The starting design was a 126-residue nanobody modelled against a bacterial DUF1491 domain-containing protein, where it lay along a helix and the loops near both ends of the target chain. All structures and effects on binding described here came from prediction, and none was measured in the laboratory. Residues are numbered sequentially along each chain, without an antibody numbering scheme.

Target sequence: MIIELKSEILINAGIRAAERNFTNAYVTKRGDSEAGAIFVKVDTLDGYAKLFTRNLKYDLINENDVVEFVNLYPDKKLQNIDIDKRITKEIQIDSDCWIVEIEDKEGRNPFQNLNC

Starting nanobody sequence: QVQLVESGGGLVQAGGSLRLSCAVSGRTSIILEVGWFRQAPGKEREFVAGIIVALGSTYVADSAKGRFTISRDNAKNSVYLQMDSLKPEDTALYYCAAEKSSGSSREPSAENFDYWGQGTQVTVSS

Predicted complex (target, then binder):
């Protein structure tokens, strides 16, 4: 199937994935529907959070673009306030970005699926 | 317009396996989710399993967890339902369905799916 790369379609897909796993997720800031950057904050509900962003990768084997979300701080445990400061800075740099907030004790990002 | 065609149904003994296929054609870029539903005589259509197209994430209803697996082949525009450890209670008409718009339901509901196949019969004998 054709994988749609428009930002709003990916946002809708990620929210649906969270709904199916009973994970609280909501859009806290809308961005540009076609090409807005996407940031996903995952609040682990212990004062800390993770921050992910969309990375567009080309799959040379299948000759198509691949949607990937990468952790911006993979080896760090950052407090909510530090993550929120980074989000504020990203909005100042690019006011067309999307912000999604997720609540998950295990720090999972439903926008990233390894079962594909 | 999106078209869905199911295949792979049939008669199987309890404990056996079947693999259902759903060929998806038409304007597939608008599809949010493809799901399998089933309907036994005298019952409402029941969600079985779904796949969220843009992300590839899957989920399976509690009644089928550990026994059924949903998968896809993007090159063939196909979605599959692998059914293992089948029980007589799994006897039903199985439908493939697609949703193009986000519904307001946390649980999958047939009323939120926009496109439907004709159905394929699965009969599990004891």
């Amino acid at each position: 199937m054709i994988i749609e790369l428009k930002s709003e379609i990916l946002i809708n897909a990620g929210i649906r994935a969270a709904e199916r796993n009973f994970t609280n997720a909501y859009v806290t800031k809308r961005g540009d529907s076609e090409a807005g950057a996407i940031f996903v904050k995952v609040d682990t509900l212990d004062g800390y959070a993770k921050l992910f962003t969309r990375n567009l990768k080309y799959d040379l084997i299948n000759e198509n673009d691949v949607v990937e979300f990468v952790n911006l701080y993979p080896d760090k445990k950052l407090q909510n306030i530090d993550i929120d400061k980074r989000i504020t800075k990203e909005i100042q740099i690019d006011s067309d970005c999307w912000i999604v907030e997720i609540e998950d004790k295990e720090g999972r990002n439903p926008f990233q699926n390894l079962n594909c | 317009q999106v078209q869905l065609v199911e295949s792979g149904g049939g008669l199987v003994q309890a404990g056996g396996s079947l693999r259902l296929s759903c060929a998806v054609s038409g304007r597939t870029s608008i599809i949010l989710e493809v799901g399998w539903f089933r309907q036994a005589p005298g019952k409402e259509r029941e969600f079985v399993a779904g796949i969220i197209v843009a992300l590839g994430s899957t989920y399976v209803a509690d009644s089928a967890k550990g026994r059924f697996t949903i998968s896809r082949d993007n090159a063939k525009n196909s979605v599959y339902l692998q059914m293992d450890s089948l029980k007589p209670e799994d006897t039903a008409l199985y439908y493939c369905a697609a949703e193009k718009s986000s519904g307001s339901s946390r649980e999958p509901s047939a009323e939120n799916f926009d496109y439907w196949g004709q159905g394929t019969q699965v009969t599990v004998s004891s």

Binder L32 in CDR1 and I52 in CDR2 covered the helix around target A13 and R16. Binder E33 formed salt bridges with target R16 and R20, and E99 in CDR3 also paired with that R16. Binder L55 rested against target A13 and F111, while binder Y59 and P108 lay against target R20. Binder V53, N74 and N77 held the target's N-terminal M1. Each variant was compared with the working design, the best one found up to that point.

The first variant carried Y59F in CDR2 and was predicted to bind more tightly. Tyrosine had lain against target R20, and phenylalanine kept that contact while also reaching target A17. Removing the hydroxyl may have let the ring settle more comfortably between an alanine methyl group and the aliphatic part of the arginine. This variant became the working design.

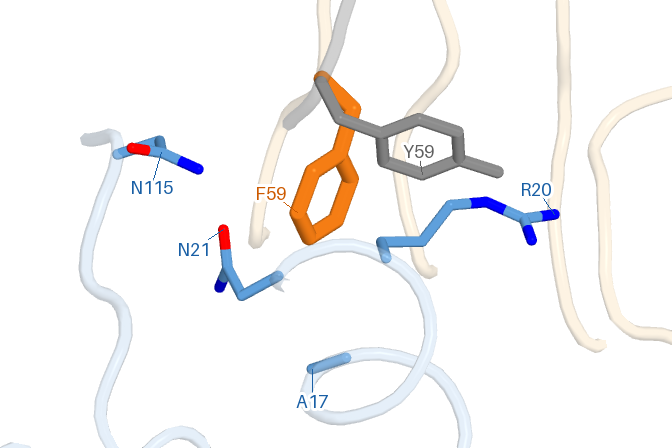
Y59F near target A17, R20, N21 and N115, with the old side chain in gray, the new one in orange and target residues in blue. The close-ups each come from a single predicted structure, whose polar contacts are dashed; the discussion ignores those that don't recur across predictions.

With S57Q, also in CDR2, predicted binding was much weaker. Serine had only grazed target P110 and Q112 to L114. Glutamine formed hydrogen bonds to the backbone of target P110 and Q112, but binder F59 lost its contact with target A17. The longer side chain may have gained these bonds at the cost of shifting CDR2 on the helix. Serine was retained.

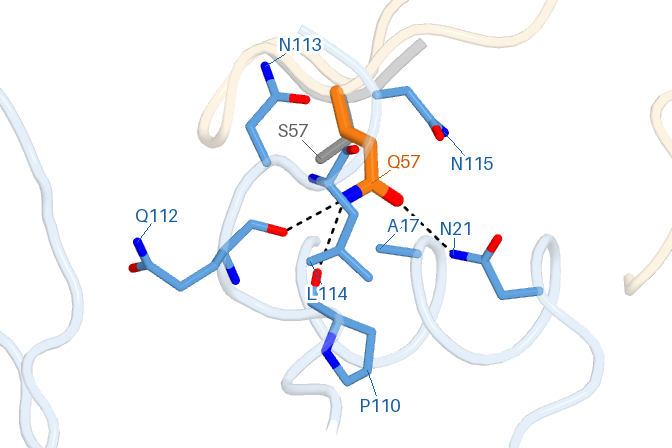
S57Q with target A17, N21, P110 and Q112 to N115.

S29N and L32E in CDR1, combined with L55W and T58Q in CDR2, were strongly disfavored by the calculation. Binder S29 had brushed target E4, L32 had covered target A13 and R16, L55 had lain against target A13 and F111, and T58 had made a backbone hydrogen bond with target N115. The variant could not be placed reliably. Adding charge or bulk over target A13 was a plausible cause, but no single substitution could be blamed, and all were discarded.

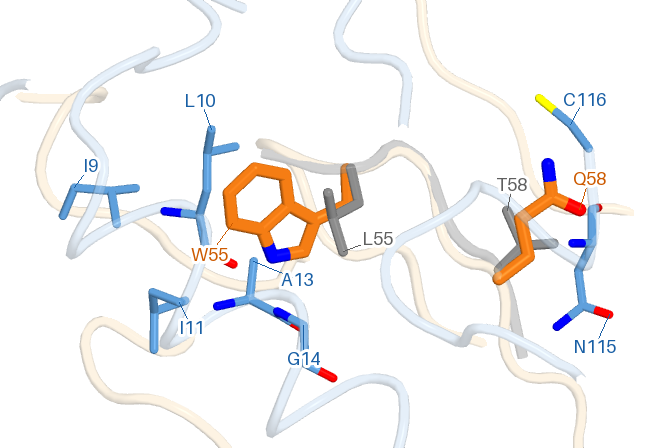
L55W and T58Q superimposed on the working design's pose, with target I9, L10, A13, G14 and N115.

G103F in CDR3 made the modelled interaction much weaker. Glycine had been in marginal contact with target R16, and no dependable binding geometry emerged with phenylalanine. The loop may have needed glycine's backbone freedom or lacked room for a ring, although the contacts could not settle this. Glycine stayed.

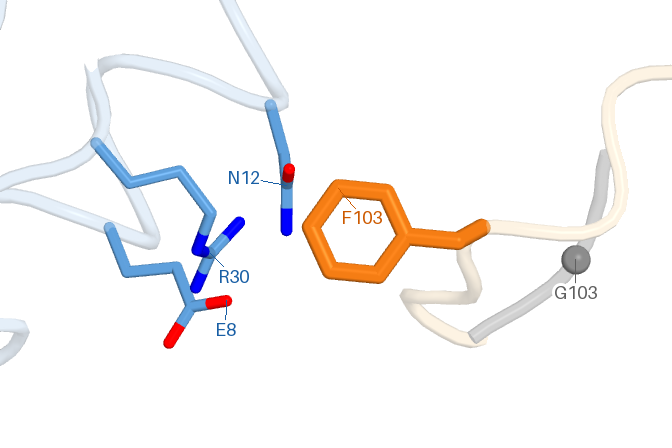
G103F superimposed on the working design's pose, with target E8, N12 and R30.

The CDR3 variant N112R was predicted to bind more weakly. Asparagine had made no persistent contact, whereas arginine lay against target R16, bringing two positive charges together. Framework residue F47 of the binder gained a contact with target R20, but in this setting the uncompensated repulsion probably outweighed it. The working design was unchanged.

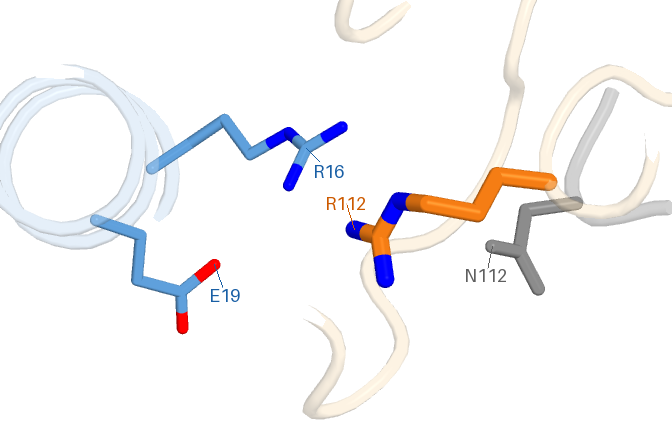
N112R with target R16 and E19.

For G56R in CDR2, predicted binding was much weaker. Glycine had made a backbone hydrogen bond with target N113, and the arginine variant adopted no reliable pose. A long, positively charged side chain may have been hard to accommodate beside the target's C-terminal loop. The substitution was dropped.

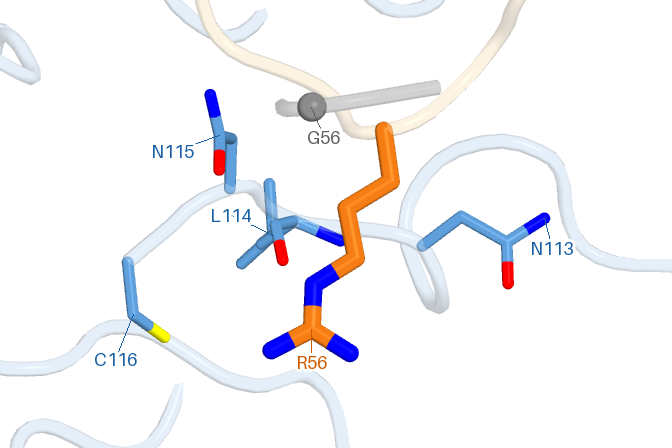
G56R with target N113, L114, N115 and C116.

S105Y in CDR3 was disfavored by the calculation. Serine had lightly touched target R16, E19 and R20, while tyrosine lay more fully against target I15, R16 and E19. The added contact did not explain the decline, though the ring might have crowded charged groups that preferred water or a polar partner. Serine was kept.

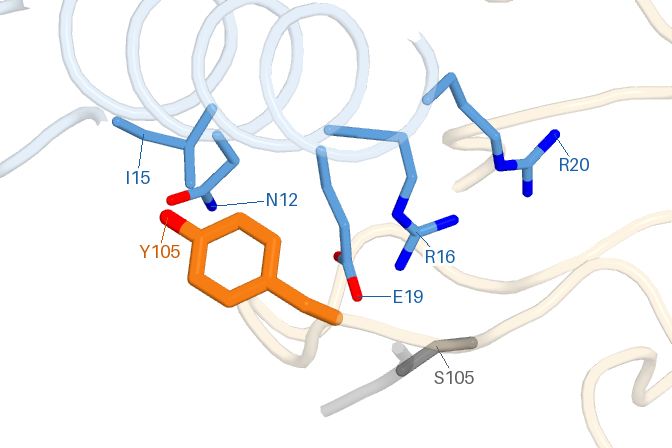
S105Y with target N12, I15, R16, E19 and R20.

With E33D in CDR1, the modelled interaction became much weaker. Glutamate had bridged target R16 and R20, and with aspartate the complex could no longer be modelled with confidence. Aspartate carries the same charge but is one methylene shorter, which suggested that the carboxylate needed glutamate's reach to engage both arginines. E33 remained in place.

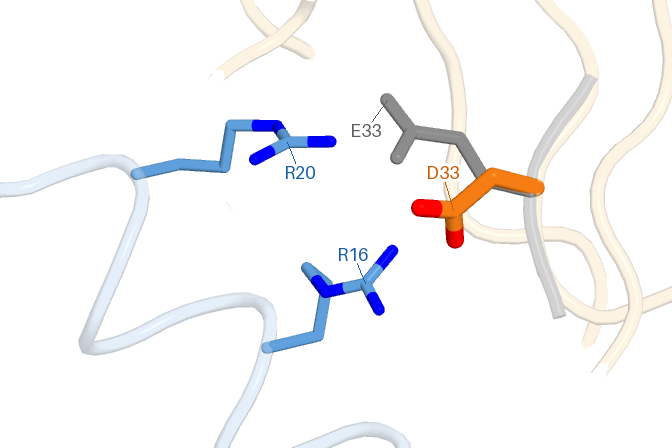
E33D superimposed on the working design's pose, with target R16 and R20.

A variant combining I52L, V53G and G56Q in CDR2 with G103L in CDR3 was predicted to bind much more weakly. Binder I52 had covered target A13, R16 and A17, and V53 had touched target M1. Binder G56 had bonded through the backbone with target N113, and G103 had grazed target R16. No convincing pose was obtained. The set altered hydrophobic contacts and replaced two flexible glycines at once, so the cause remained unresolved, and none of it was kept.

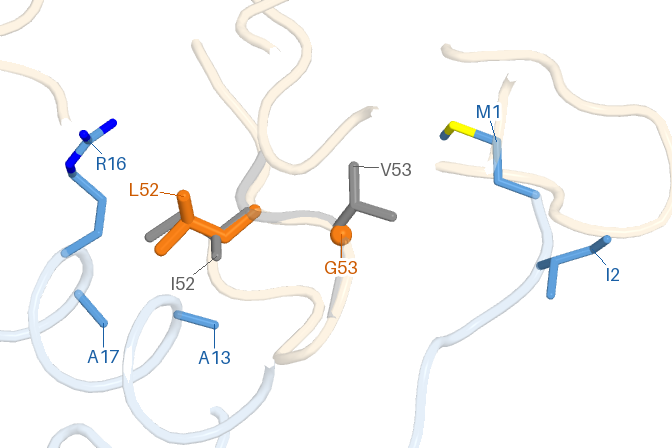
I52L and V53G superimposed on the working design's pose, with target M1, I2, A13, R16 and A17.

I30D in CDR1, together with S104F, S109Q and N112R in CDR3, was favored by the calculation. None of the original residues had made a lasting target contact. Binder D30 now grazed target I9, F104 still had no consistent partner, and Q109 formed a hydrogen bond with target R20. Binder R112 again sat near target R16, but this time it also formed a salt bridge with target E19, which may have offset the repulsion suspected when N112R stood alone. Elsewhere, binder T28 bonded to the backbone of target I2, V53 reached target I3, and F47 met target R20. The gain could not be apportioned from this variant alone, and all four substitutions entered the working design.

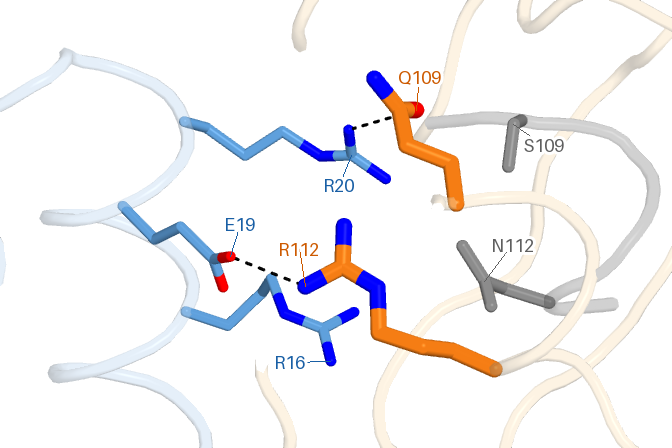
N112R and S109Q with target R16, E19 and R20.

The reversion D30I gave weaker predicted binding. Isoleucine lost aspartate's light contact with target I9. The hydrogen bonds from binder T28 to target I2 and from binder S101 to target N12 also disappeared, as did the contact between binder V53 and target I3. This isolated a contribution from D30, probably an indirect one through the shape of CDR1 and its neighboring loops. Aspartate was retained.

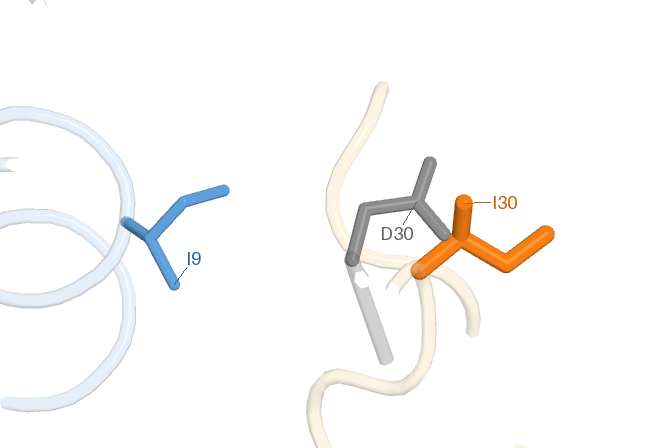
D30I with target I9.

L55R and G56L in CDR2, introduced with S105Q and R112L in CDR3, made the modelled interaction much weaker. Binder L55 had contacted target A13, F111 and N113, G56 had skimmed target N113 and N115, and S105 and R112 had both been near target E19. The variant had no trustworthy placement. It put a charge at a hydrophobic contact and removed the partner in the E19 salt bridge, either of which might have mattered. The set was discarded.

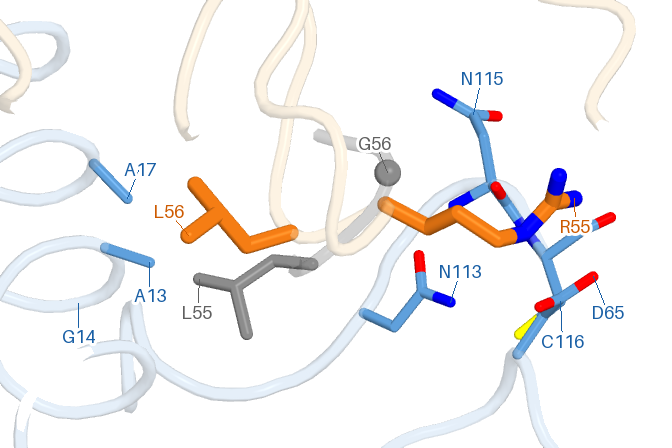
L55R and G56L superimposed on the working design's pose, with target A13, G14, A17, D65, N113 and N115.

The CDR2 substitution L55I was disfavored by the calculation. Isoleucine preserved the contacts with target A13 and F111 but lost the backbone hydrogen bond with target N113, while binder F104 gained a contact with target I15. Branching next to the backbone may have disturbed the local loop geometry despite the unchanged side-chain size. Leucine stayed.

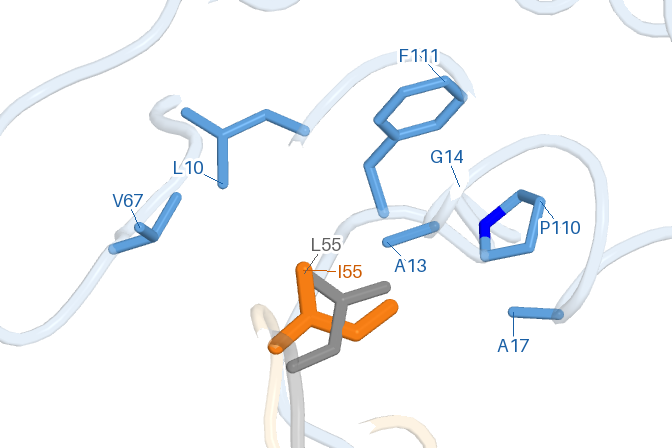
L55I with target L10, A13, G14, A17, V67, P110 and F111.

L55V, at the same position, was predicted to bind much more weakly. Where leucine had reached target A13 and F111 and bonded with target N113, valine yielded no well-defined complex. Valine branches like isoleucine and is also shorter, so both variants were consistent with a site requiring leucine's shape and reach. L55 was again retained.

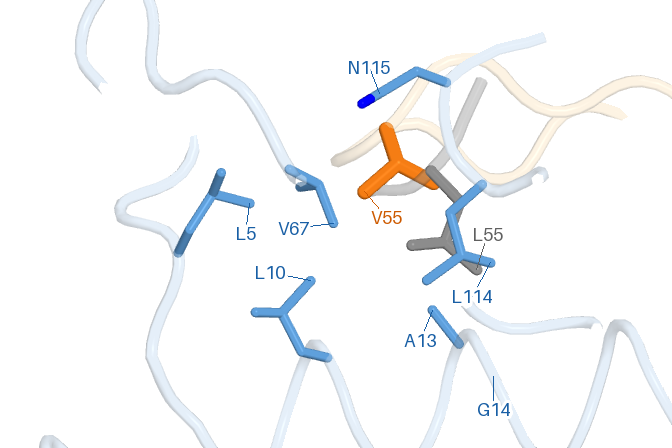
L55V with target L5, L10, A13, G14, V67, L114 and N115.

With G56D in CDR2, predicted binding was essentially unchanged. In this working design, glycine had only skimmed target N113 and N115. The aspartate variant made a backbone hydrogen bond with target N113, and binder T58 gained one with the backbone of target L114. The position therefore tolerated a short acidic side chain, unlike the arginine tried earlier, but the added bonds brought no clear benefit. Glycine was kept.

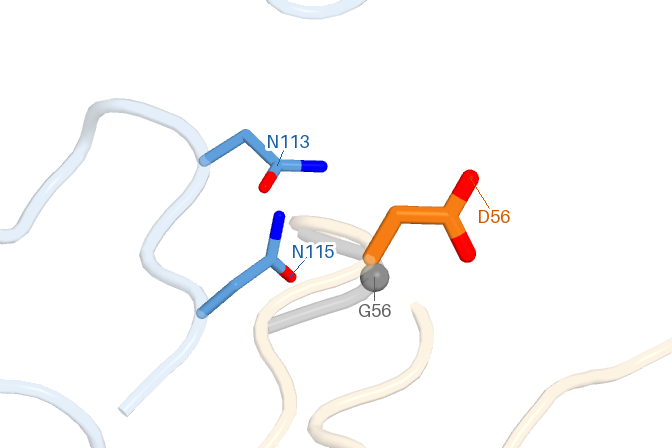
G56D with target N113 and N115.

The reversion F59Y in CDR2 was strongly disfavored by the calculation. Both rings lay against target A17 and R20, so the local contacts did not explain the difference. Binder F104 gained a contact with target I15, and binder S105 and R112 gained contacts with target R16, while binder T28 and V53 lost their hold on target I2 and I3. The hydroxyl may have tilted the nanobody away from the target's N-terminus. Phenylalanine was retained, in agreement with the first variant.

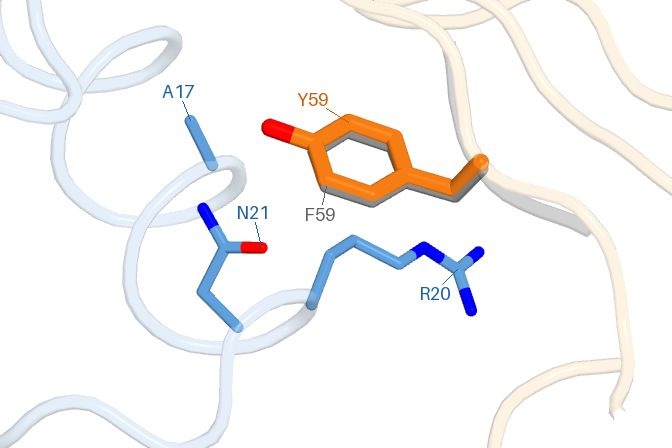
F59Y with target A17, R20 and N21.

The best design overall carried I30D, Y59F, S104F, S109Q and N112R. Its predicted binding was much stronger than that of the starting design, and its interface was modelled with moderate confidence.

Final nanobody sequence: QVQLVESGGGLVQAGGSLRLSCAVSGRTSDILEVGWFRQAPGKEREFVAGIIVALGSTFVADSAKGRFTISRDNAKNSVYLQMDSLKPEDTALYYCAAEKSSGFSREPQAERFDYWGQGTQVTVSS

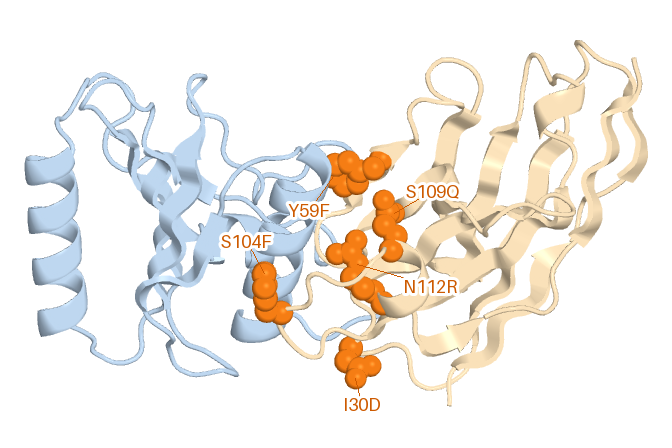
The whole final complex, with the target in pale blue, the binder in pale orange and side chains that differ from the start as orange spheres.

Taken together, the predictions favored a binder that met target R16 and R20 with acidic side chains, using a full-length glutamate at binder position 33 alongside E99. The hydrophobic surface around target A13, A17 and F111 was covered by binder L32, I52, L55 and F59, with leucine preferred at 55 and a ring without a hydroxyl at 59. Binder T28, S29, V53 and N74 held the target's N-terminal segment, apparently helped by aspartate at 30. Binder Q109 and R112 supplied polar partners for target R20 and E19, although neither was shown to help alone, and arginine at 112 was favored only in the combination where it reached E19. The calculations argued against shortening binder E33, placing isoleucine or valine at 55, and introducing arginine at 56, glutamine at 57 or the aromatic rings tested at 103 and 105.